Design review of a nanobody against a Prevotellaceae lipoprotein

The starting design was a 124-residue nanobody that sat across several strands of a Prevotellaceae lipoprotein, reaching it with all three CDR loops. The complexes described here were computer models, and every binding outcome was predicted from them, not measured.

Target sequence: MKKLLMILTCCMTLALTACHQDNDDYITLATIQLDGGSDVTIERVQAMAHITNLNTKHVVSTADFTGDQVQIELLRGAYQVSIEGVLSYTDQTGNKHIRSFRAVSDYVELVGTGTSKATINIIYLD

Starting nanobody: QVQLQESGGGLVQPGGSLRLSCAASGRTFNKFTMGWFRQAPGKGREFVASISKDGDNTDYTDSVKGRFTISRDNAKNTMYLQMNNLKPEDTATYYCARPKLGSTIRKPENYEHWGQGTQVTVSS

Backbone model:
């Protein structure tokens, strides 16, 4: 009886340790993508993104856009995203435009266990 | 502590194939995005490919798209780079690394825990 109880306690302890390690999924690869609307192909972005964790208030800032998006390793959570700068796009008729813009969302959830995606609408400033 | 070790490099002819491995120690491999970089003599490290922690998002530099495939096996704590149709321009030391939290994934300065590197030489 005492040996069986010790074996059972050991198994319970190992199971609890494994569960804690398995449940520690707090990082996501976030894609933050600009949306210029239909028939707009965003080609280049020169802008600064400020990505604020709404719980910790930590701000990450980056200008490392690839095309219309940036990929960044973040804690899973809720964020405010603010992007401002200049972009270029080609319209439906093939004409190229260079425009000042802002894209802001006061609340996005970046909570995917592997990856997360947020799409932020563009407002042109010019 | 995280330690990374690359293997699988070698000398190949143009058009040949190699499979690189990046073995990770420690229990945190499956919690992070991982990346492959390469460095040719006299040049800085350049981004080659990245893979999300679950393997469901991959990214490649333009010069390797369609020829290289990144993958990972989290049960073995190992990331792979399958390199097909190799060209002399692919000659470099290949490194694996892990991005810093709060960092973008294409810049080498945003990465940490670099492996020691494995040499790939493509020569006719």

Residues are numbered sequentially along each chain, not by an antibody scheme. CDR3 lay along a target strand, with Gly102 and Ser103 making backbone hydrogen bonds to the target's Glu73. Beside them, the binder's Leu101 rested against target Ile27, Glu73, Leu74 and Leu75, and its Ile105 against target Leu29 and Gln71. The target's Asp64 took a hydrogen bond from the binder's Thr104 and a salt bridge from its Lys107.

In CDR1, Lys31 lay against target Asp24, Phe32 touched target Ile27, and Thr33 hydrogen-bonded to target Glu73. In CDR2, Lys53 bonded to the target backbone at Ile27 and Thr113, and Asn57 to target Gln71. Each round edited the best nanobody so far, called the reference, and was compared with it.

Round 1 made Lys53Arg + Pro99Leu, and predicted affinity increased, so this design became the reference. Arg53 kept the hydrogen bond to the backbone of target Ile27, gave up the one to Thr113 and reached target Asp25. Pro99 had only grazed target Glu73, whereas leucine settled against it. The binder's Ser52 and Asn57 also came into contact with target Leu29. Closer packing was a plausible cause, though this round alone could not separate the edits.

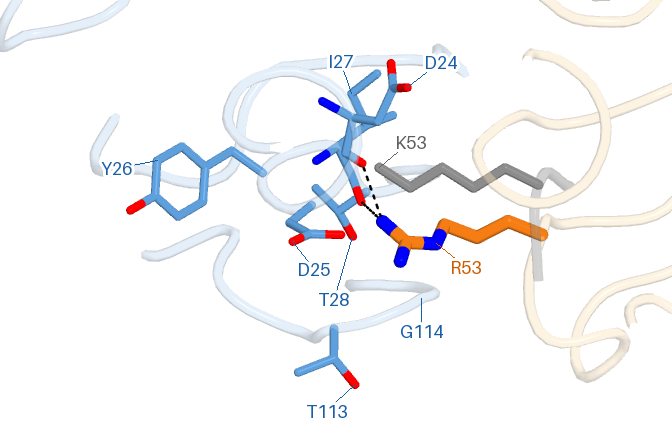
Lys53Arg near target Asp25, Ile27, Thr113 and Gly114, with the old side chain in gray, the new one in orange and target residues in blue. Dashes in these pictures mark polar contacts in a single prediction; the discussion ignores those that don't recur across predictions.

Round 2 tried Ser52Thr + Asn110Met, which was predicted to weaken binding greatly and was dropped. Thr52 stayed on target Leu29 and added Thr115, but the binder's Asp54 left target Gly114 and its Asn57 left Leu29. Position 110 hardly reached target Asp64 with either side chain. The extra methyl group at 52 may have displaced its CDR2 neighbors.

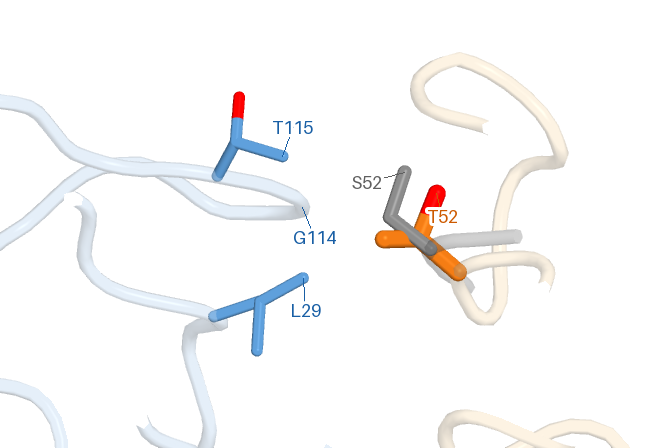
Ser52Thr beside target Leu29, Gly114 and Thr115.

Lys31Arg + Leu101Trp, in round 3, was expected to give a much weaker binder and was set aside. The variant could not be placed reliably on the target, so its contacts were unknown. Leu101 had fitted a largely hydrophobic patch around target Ile27, Leu74 and Leu75, where tryptophan may have been too bulky, although the edit at 31 could have contributed.

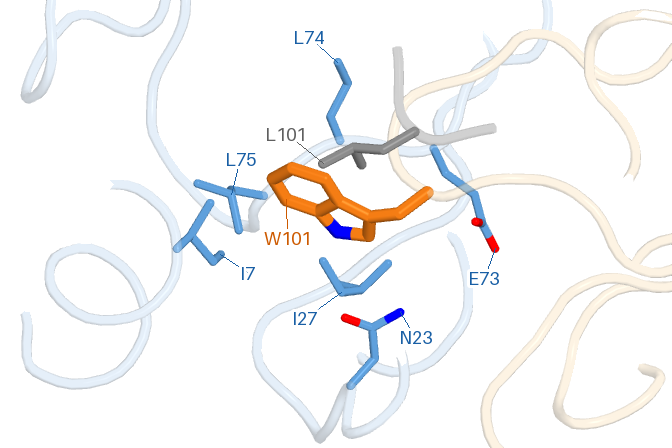
Leu101Trp with target Ile27, Glu73, Leu74 and Leu75.

With Leu101Tyr + Gly102Met in round 4, predicted affinity decreased sharply, and the reference stood. Tyr101 still touched target Ile27 and Leu75 but lost Glu73 and Leu74. Met102 kept the backbone bond to target Glu73 and reached Val60 and Leu74. Meanwhile, the binder's Phe32, Ser52 and Arg53 each lost packing, which suggested that the larger CDR3 side chains were accommodated at the expense of the other loops.

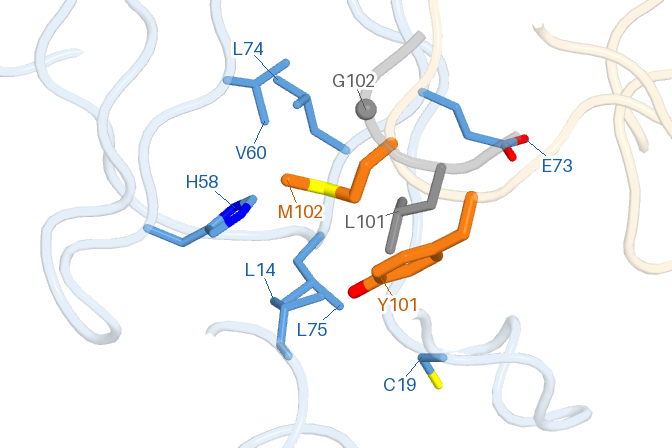
Leu101Tyr + Gly102Met near target Val60, Glu73, Leu74 and Leu75.

Round 5 introduced Ser52Asp + Leu99Tyr, a pair predicted to weaken binding severely, and neither was kept. No dependable model of the complex emerged. Aspartate would put a charge where serine had touched the nonpolar target Leu29, and tyrosine would need more room than leucine beside target Glu73. Either could have been responsible.

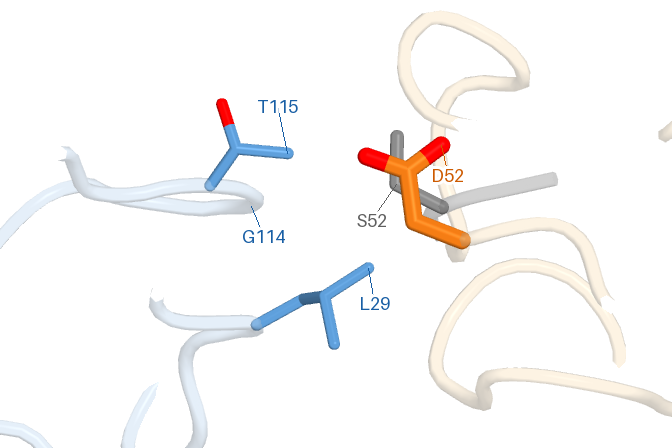
Ser52Asp with target Leu29, Gly114 and Thr115.

Round 6 tested Leu99Lys alone, and predicted affinity decreased steeply, so leucine stayed. A lysine next to target Glu73 might seem to offer a salt bridge, yet the variant had no well-defined position on the target. Leucine probably filled a sheltered space, where stripping water from a charged group would cost more than an ion pair could repay.

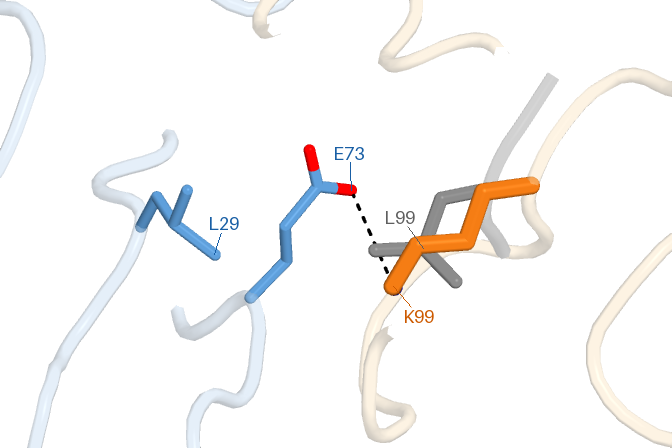
Leu99Lys near target Leu29 and Glu73.

In round 7, Thr104Ile + Ile105Leu produced what was expected to be a far weaker binder, and it was discarded. Its placement was too uncertain to show new contacts. Isoleucine at 104 lacked the hydroxyl with which threonine could hydrogen-bond to target Asp64. Leucine at 105 moved the branch point of a residue that had touched target Leu29 and paired its backbone with Gln71, so shape may also have mattered.

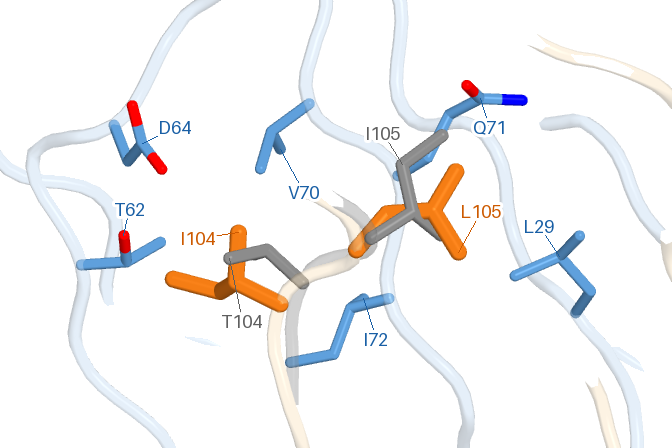
Thr104Ile + Ile105Leu among target Leu29, Thr62, Asp64, Gln71 and Ile72.

Phe32Tyr + Ser52Met, the edits of round 8, were predicted to weaken binding greatly and were not retained. Modeling did not settle on a bound arrangement. In the reference, Phe32 lay on target Ile27 and Ser52 on target Leu29. Crowding by methionine would agree with round 2, but the added hydroxyl at 32 could not be ruled out.

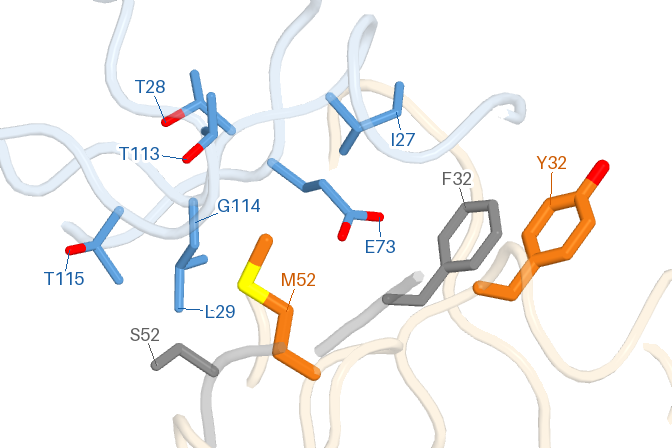
Phe32Tyr + Ser52Met with target Ile27, Leu29, Glu73 and Thr115.

Round 9 made Arg27Gly + Asp59Arg and left predicted affinity about the same, so the reference was unchanged. The binder's position 27 had no lasting contact in either form. Asp59 had only brushed target Gln71, while arginine hydrogen-bonded to both Gln69 and Gln71, and the binder's Arg106 gained a bond to target Thr66. However, its Asn57 lost the bond to Gln71 and its Ile105 came off target Leu29, so gains and losses may have canceled.

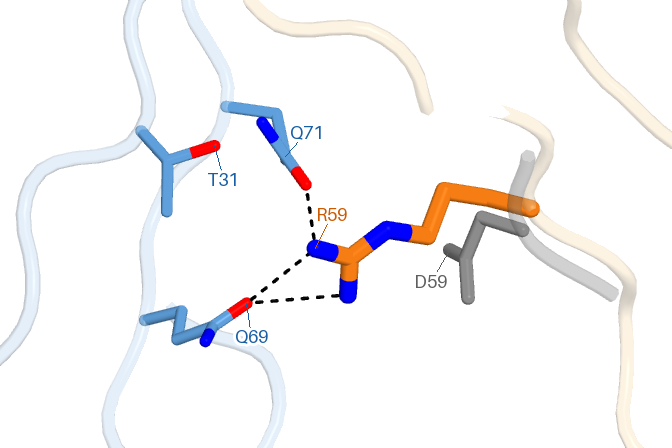
Asp59Arg near target Thr31, Gln69 and Gln71.

Round 10 combined Leu99Lys + Leu101Tyr, and the result was expected to be a much weaker binder. It had no trustworthy bound model and was dropped. Both replaced leucines had lain against target Glu73. Since Leu99Lys had been damaging by itself, this round said little about the tyrosine.

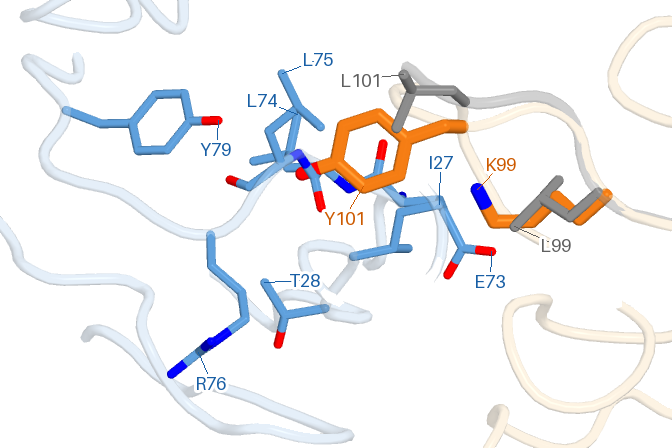
Leu99Lys + Leu101Tyr laid onto the earlier design's pose, with target Ile27, Glu73, Leu74 and Leu75.

Arg53Lys, in round 11, made no appreciable difference to predicted affinity, and Arg53 remained in the reference. Lysine gave up the contact with target Asp25 but again bonded to the backbone of both Ile27 and Thr113, while the binder's Asp56 gained a bond to target Thr115. This variant differed from the start only by Pro99Leu, which pointed to that edit as the source of the gain in round 1.

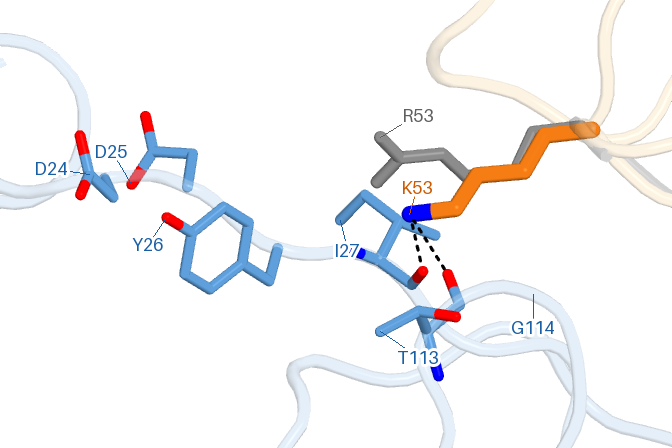
Arg53Lys beside target Asp25, Ile27, Thr113 and Gly114.

Round 12 tried Ser103Lys, which was predicted to strengthen binding and was carried into the reference. Both residues made the same backbone hydrogen bond with target Glu73, so the contacts did not explain the gain. Added positive charge may have suited this acidic site, but Lys103 formed no salt bridge in the model.

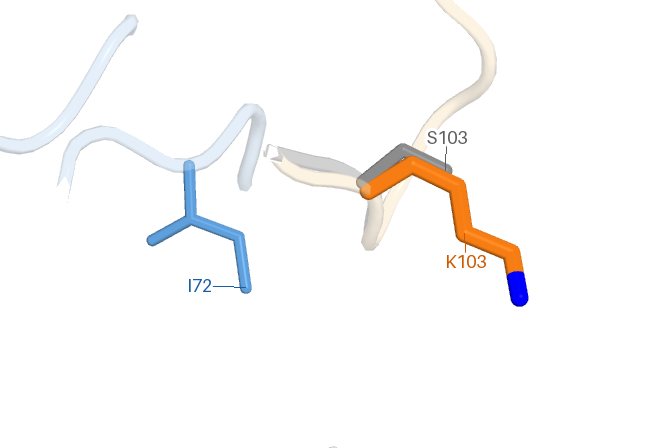
Ser103Lys next to target Ile72.

With Lys31Tyr + Leu99Tyr in round 13, predicted affinity decreased greatly, and the reference held. The variant's position on the target was unresolved. Lys31 had by now formed a salt bridge with target Asp24, which tyrosine could not supply, and a ring at 99 may have crowded target Glu73, as suspected in round 5.

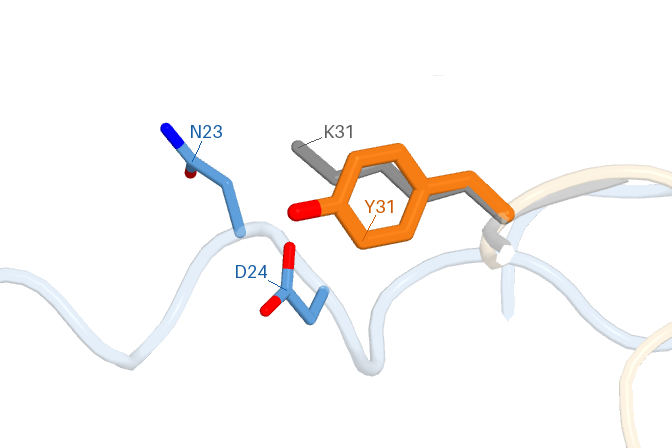
Lys31Tyr laid onto the earlier design's pose, with target Asn23 and Asp24.

Round 14 made Lys31Leu + Ile105Val, giving a design expected to be a weaker binder, which was not kept. Leu31 touched target Asp24 and Asp25 but lost the salt bridge. Val105 preserved isoleucine's contacts with target Leu29 and Gln71, including the backbone bond. Elsewhere, the binder's Arg53 lost a bond to target Thr113 and its Asn57 left Leu29. The missing charge was a plausible cause, though the smaller valine could have shared in the loss.

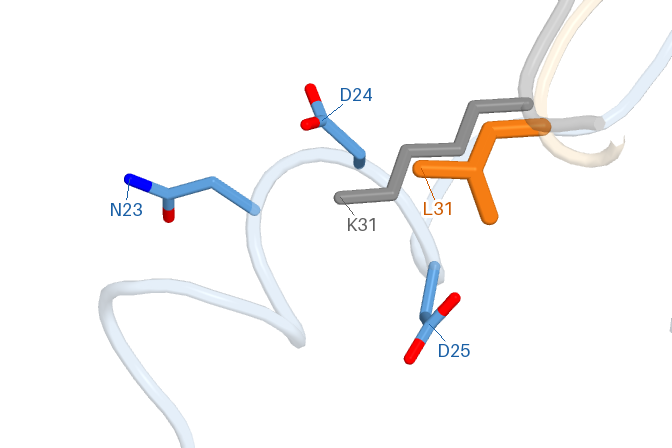
Lys31Leu near target Asn23, Asp24 and Asp25.

Ser52Asn + Lys103Ser, in round 15, was predicted to weaken binding, leaving the reference in place. Asn52 stayed against target Leu29 and added a hydrogen bond to the backbone of Gly114, while position 103 kept its backbone bond to target Glu73. Undoing round 12 could have accounted for the decline, so asparagine's own effect was uncertain. Its new bond did not make up the difference.

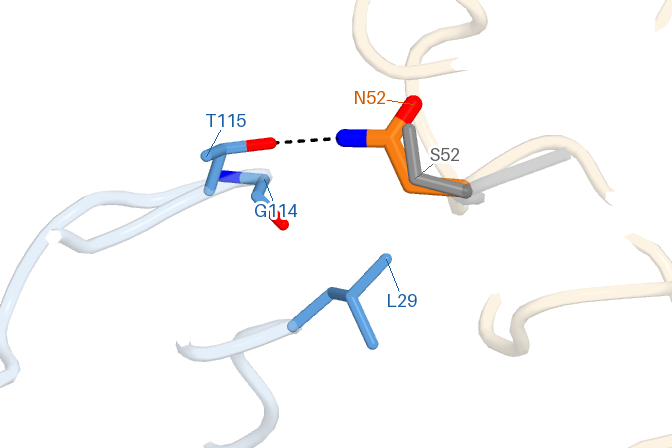
Ser52Asn beside target Leu29, Gly114 and Thr115.

Round 16 introduced Phe32Arg + Asp54Leu, and predicted affinity increased, making this the reference. Arg32 kept phenylalanine's contact with target Ile27 and added salt bridges to Asp24 and Glu73, its long chain and charged tip suiting a spot where nonpolar and acidic residues met. Leu54 touched target Thr113 as well as Gly114, which aspartate had already reached. The binder's Arg53 also settled on target Ile27, and its Asp56 gained packing on Gly114 and a bond to the backbone of Thr115. Both edits made the net charge more positive, and neither could be credited alone.

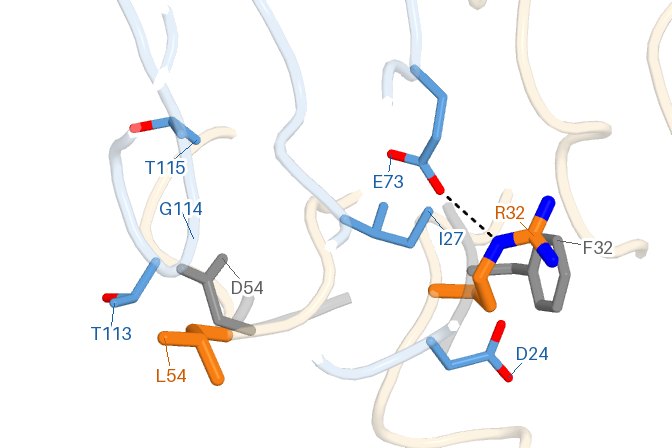
Phe32Arg + Asp54Leu with target Asp24, Ile27, Glu73, Thr113 and Gly114.

In round 17, Asn57Asp + Thr104His was expected to yield a far weaker binder and was rejected. Asp57 held the hydrogen bond to target Gln71 but shifted from Leu29 to Thr115. His104 bonded to the backbone of target Asp64 instead of its side chain, and traded target Thr62 and Ile72 for Val70. The loss of threonine's compact fit, a new negative charge near Leu29, or both apparently outweighed a salt bridge gained between the binder's Arg53 and target Asp25.

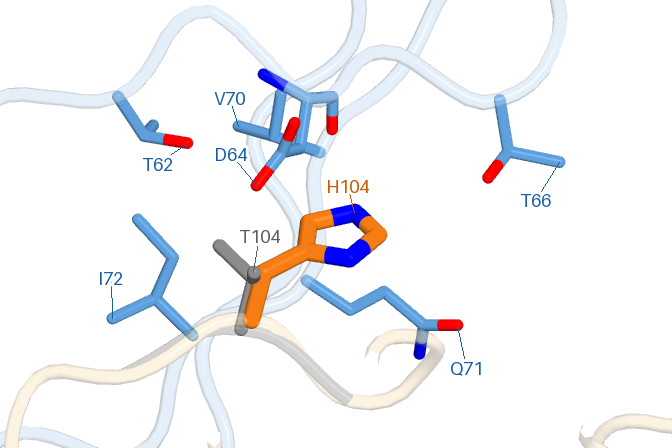
Thr104His among target Thr62, Asp64, Val70, Gln71 and Ile72.

Round 18 tested Asp56Asn + Leu99Phe, which was predicted to weaken binding greatly and was not adopted. Asp56 had lain against target Gly114 and hydrogen-bonded to Thr115, whereas asparagine only skimmed that loop. Phe99 still touched target Glu73, but the binder's Arg32 and Arg53 lost their packing on target Ile27, despite a regained backbone bond from Arg53, and its Ser52 left Leu29. The ring may have wedged the surfaces apart, though its effect could not be separated from the loss at 56.

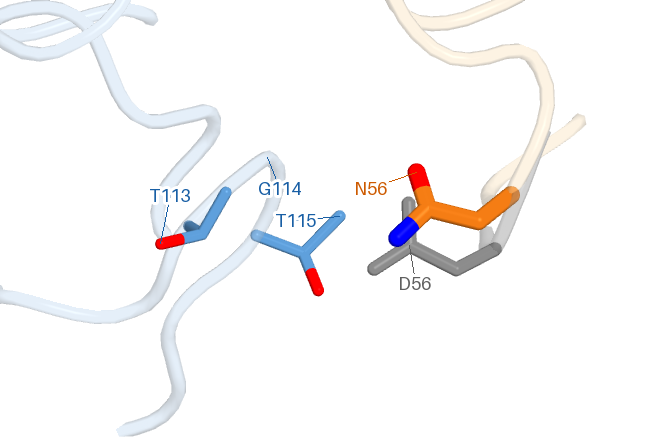
Asp56Asn near target Thr113, Gly114 and Thr115.

The best design overall was the reference from round 16, carrying Phe32Arg + Lys53Arg + Asp54Leu + Pro99Leu + Ser103Lys. It was expected to be a much stronger binder than the start, and its interface was modeled with confidence.

Final nanobody: QVQLQESGGGLVQPGGSLRLSCAASGRTFNKRTMGWFRQAPGKGREFVASISRLGDNTDYTDSVKGRFTISRDNAKNTMYLQMNNLKPEDTATYYCARLKLGKTIRKPENYEHWGQGTQVTVSS

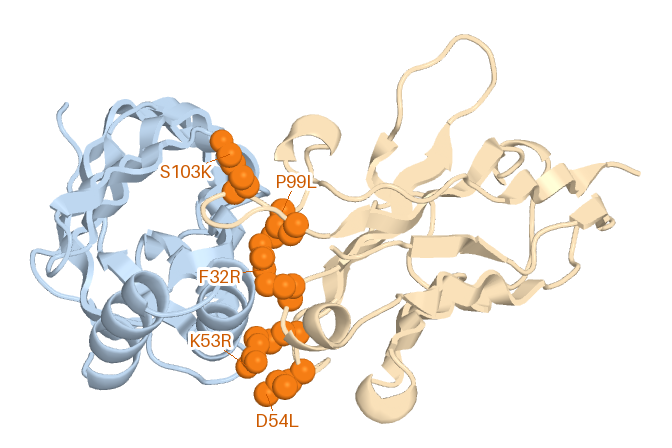
The whole final complex, with the target in pale blue, the binder in pale orange and the side chains that differ from the start as orange spheres.

For this target, the predictions favored a CDR3 that paired its backbone with target Gln71 and Glu73 through positions 102, 103 and 105, supported by medium-sized aliphatic side chains: leucine at 99 and 101, and isoleucine at 105. Lysine was preferred to serine at 103. The binder's Thr104 and Lys107 supplied a hydroxyl and a positive charge to target Asp64, and its Thr33 bonded to target Glu73, although positions 33 and 107 were never varied.

Around that core, the predictions favored positive side chains at binder positions 31 and 32, facing target Asp24, Asp25 and Glu73. In CDR2 they favored a small serine at 52, either lysine or arginine at 53, leucine at 54, and the hydrogen-bonding Asp56 and Asn57. The clearest thing to avoid was lysine at 99. On the less certain evidence of paired edits, the predictions also argued against aromatic rings at 99 or 101, added bulk at 52 or 102, and giving up the charge at 31 or the threonine at 104.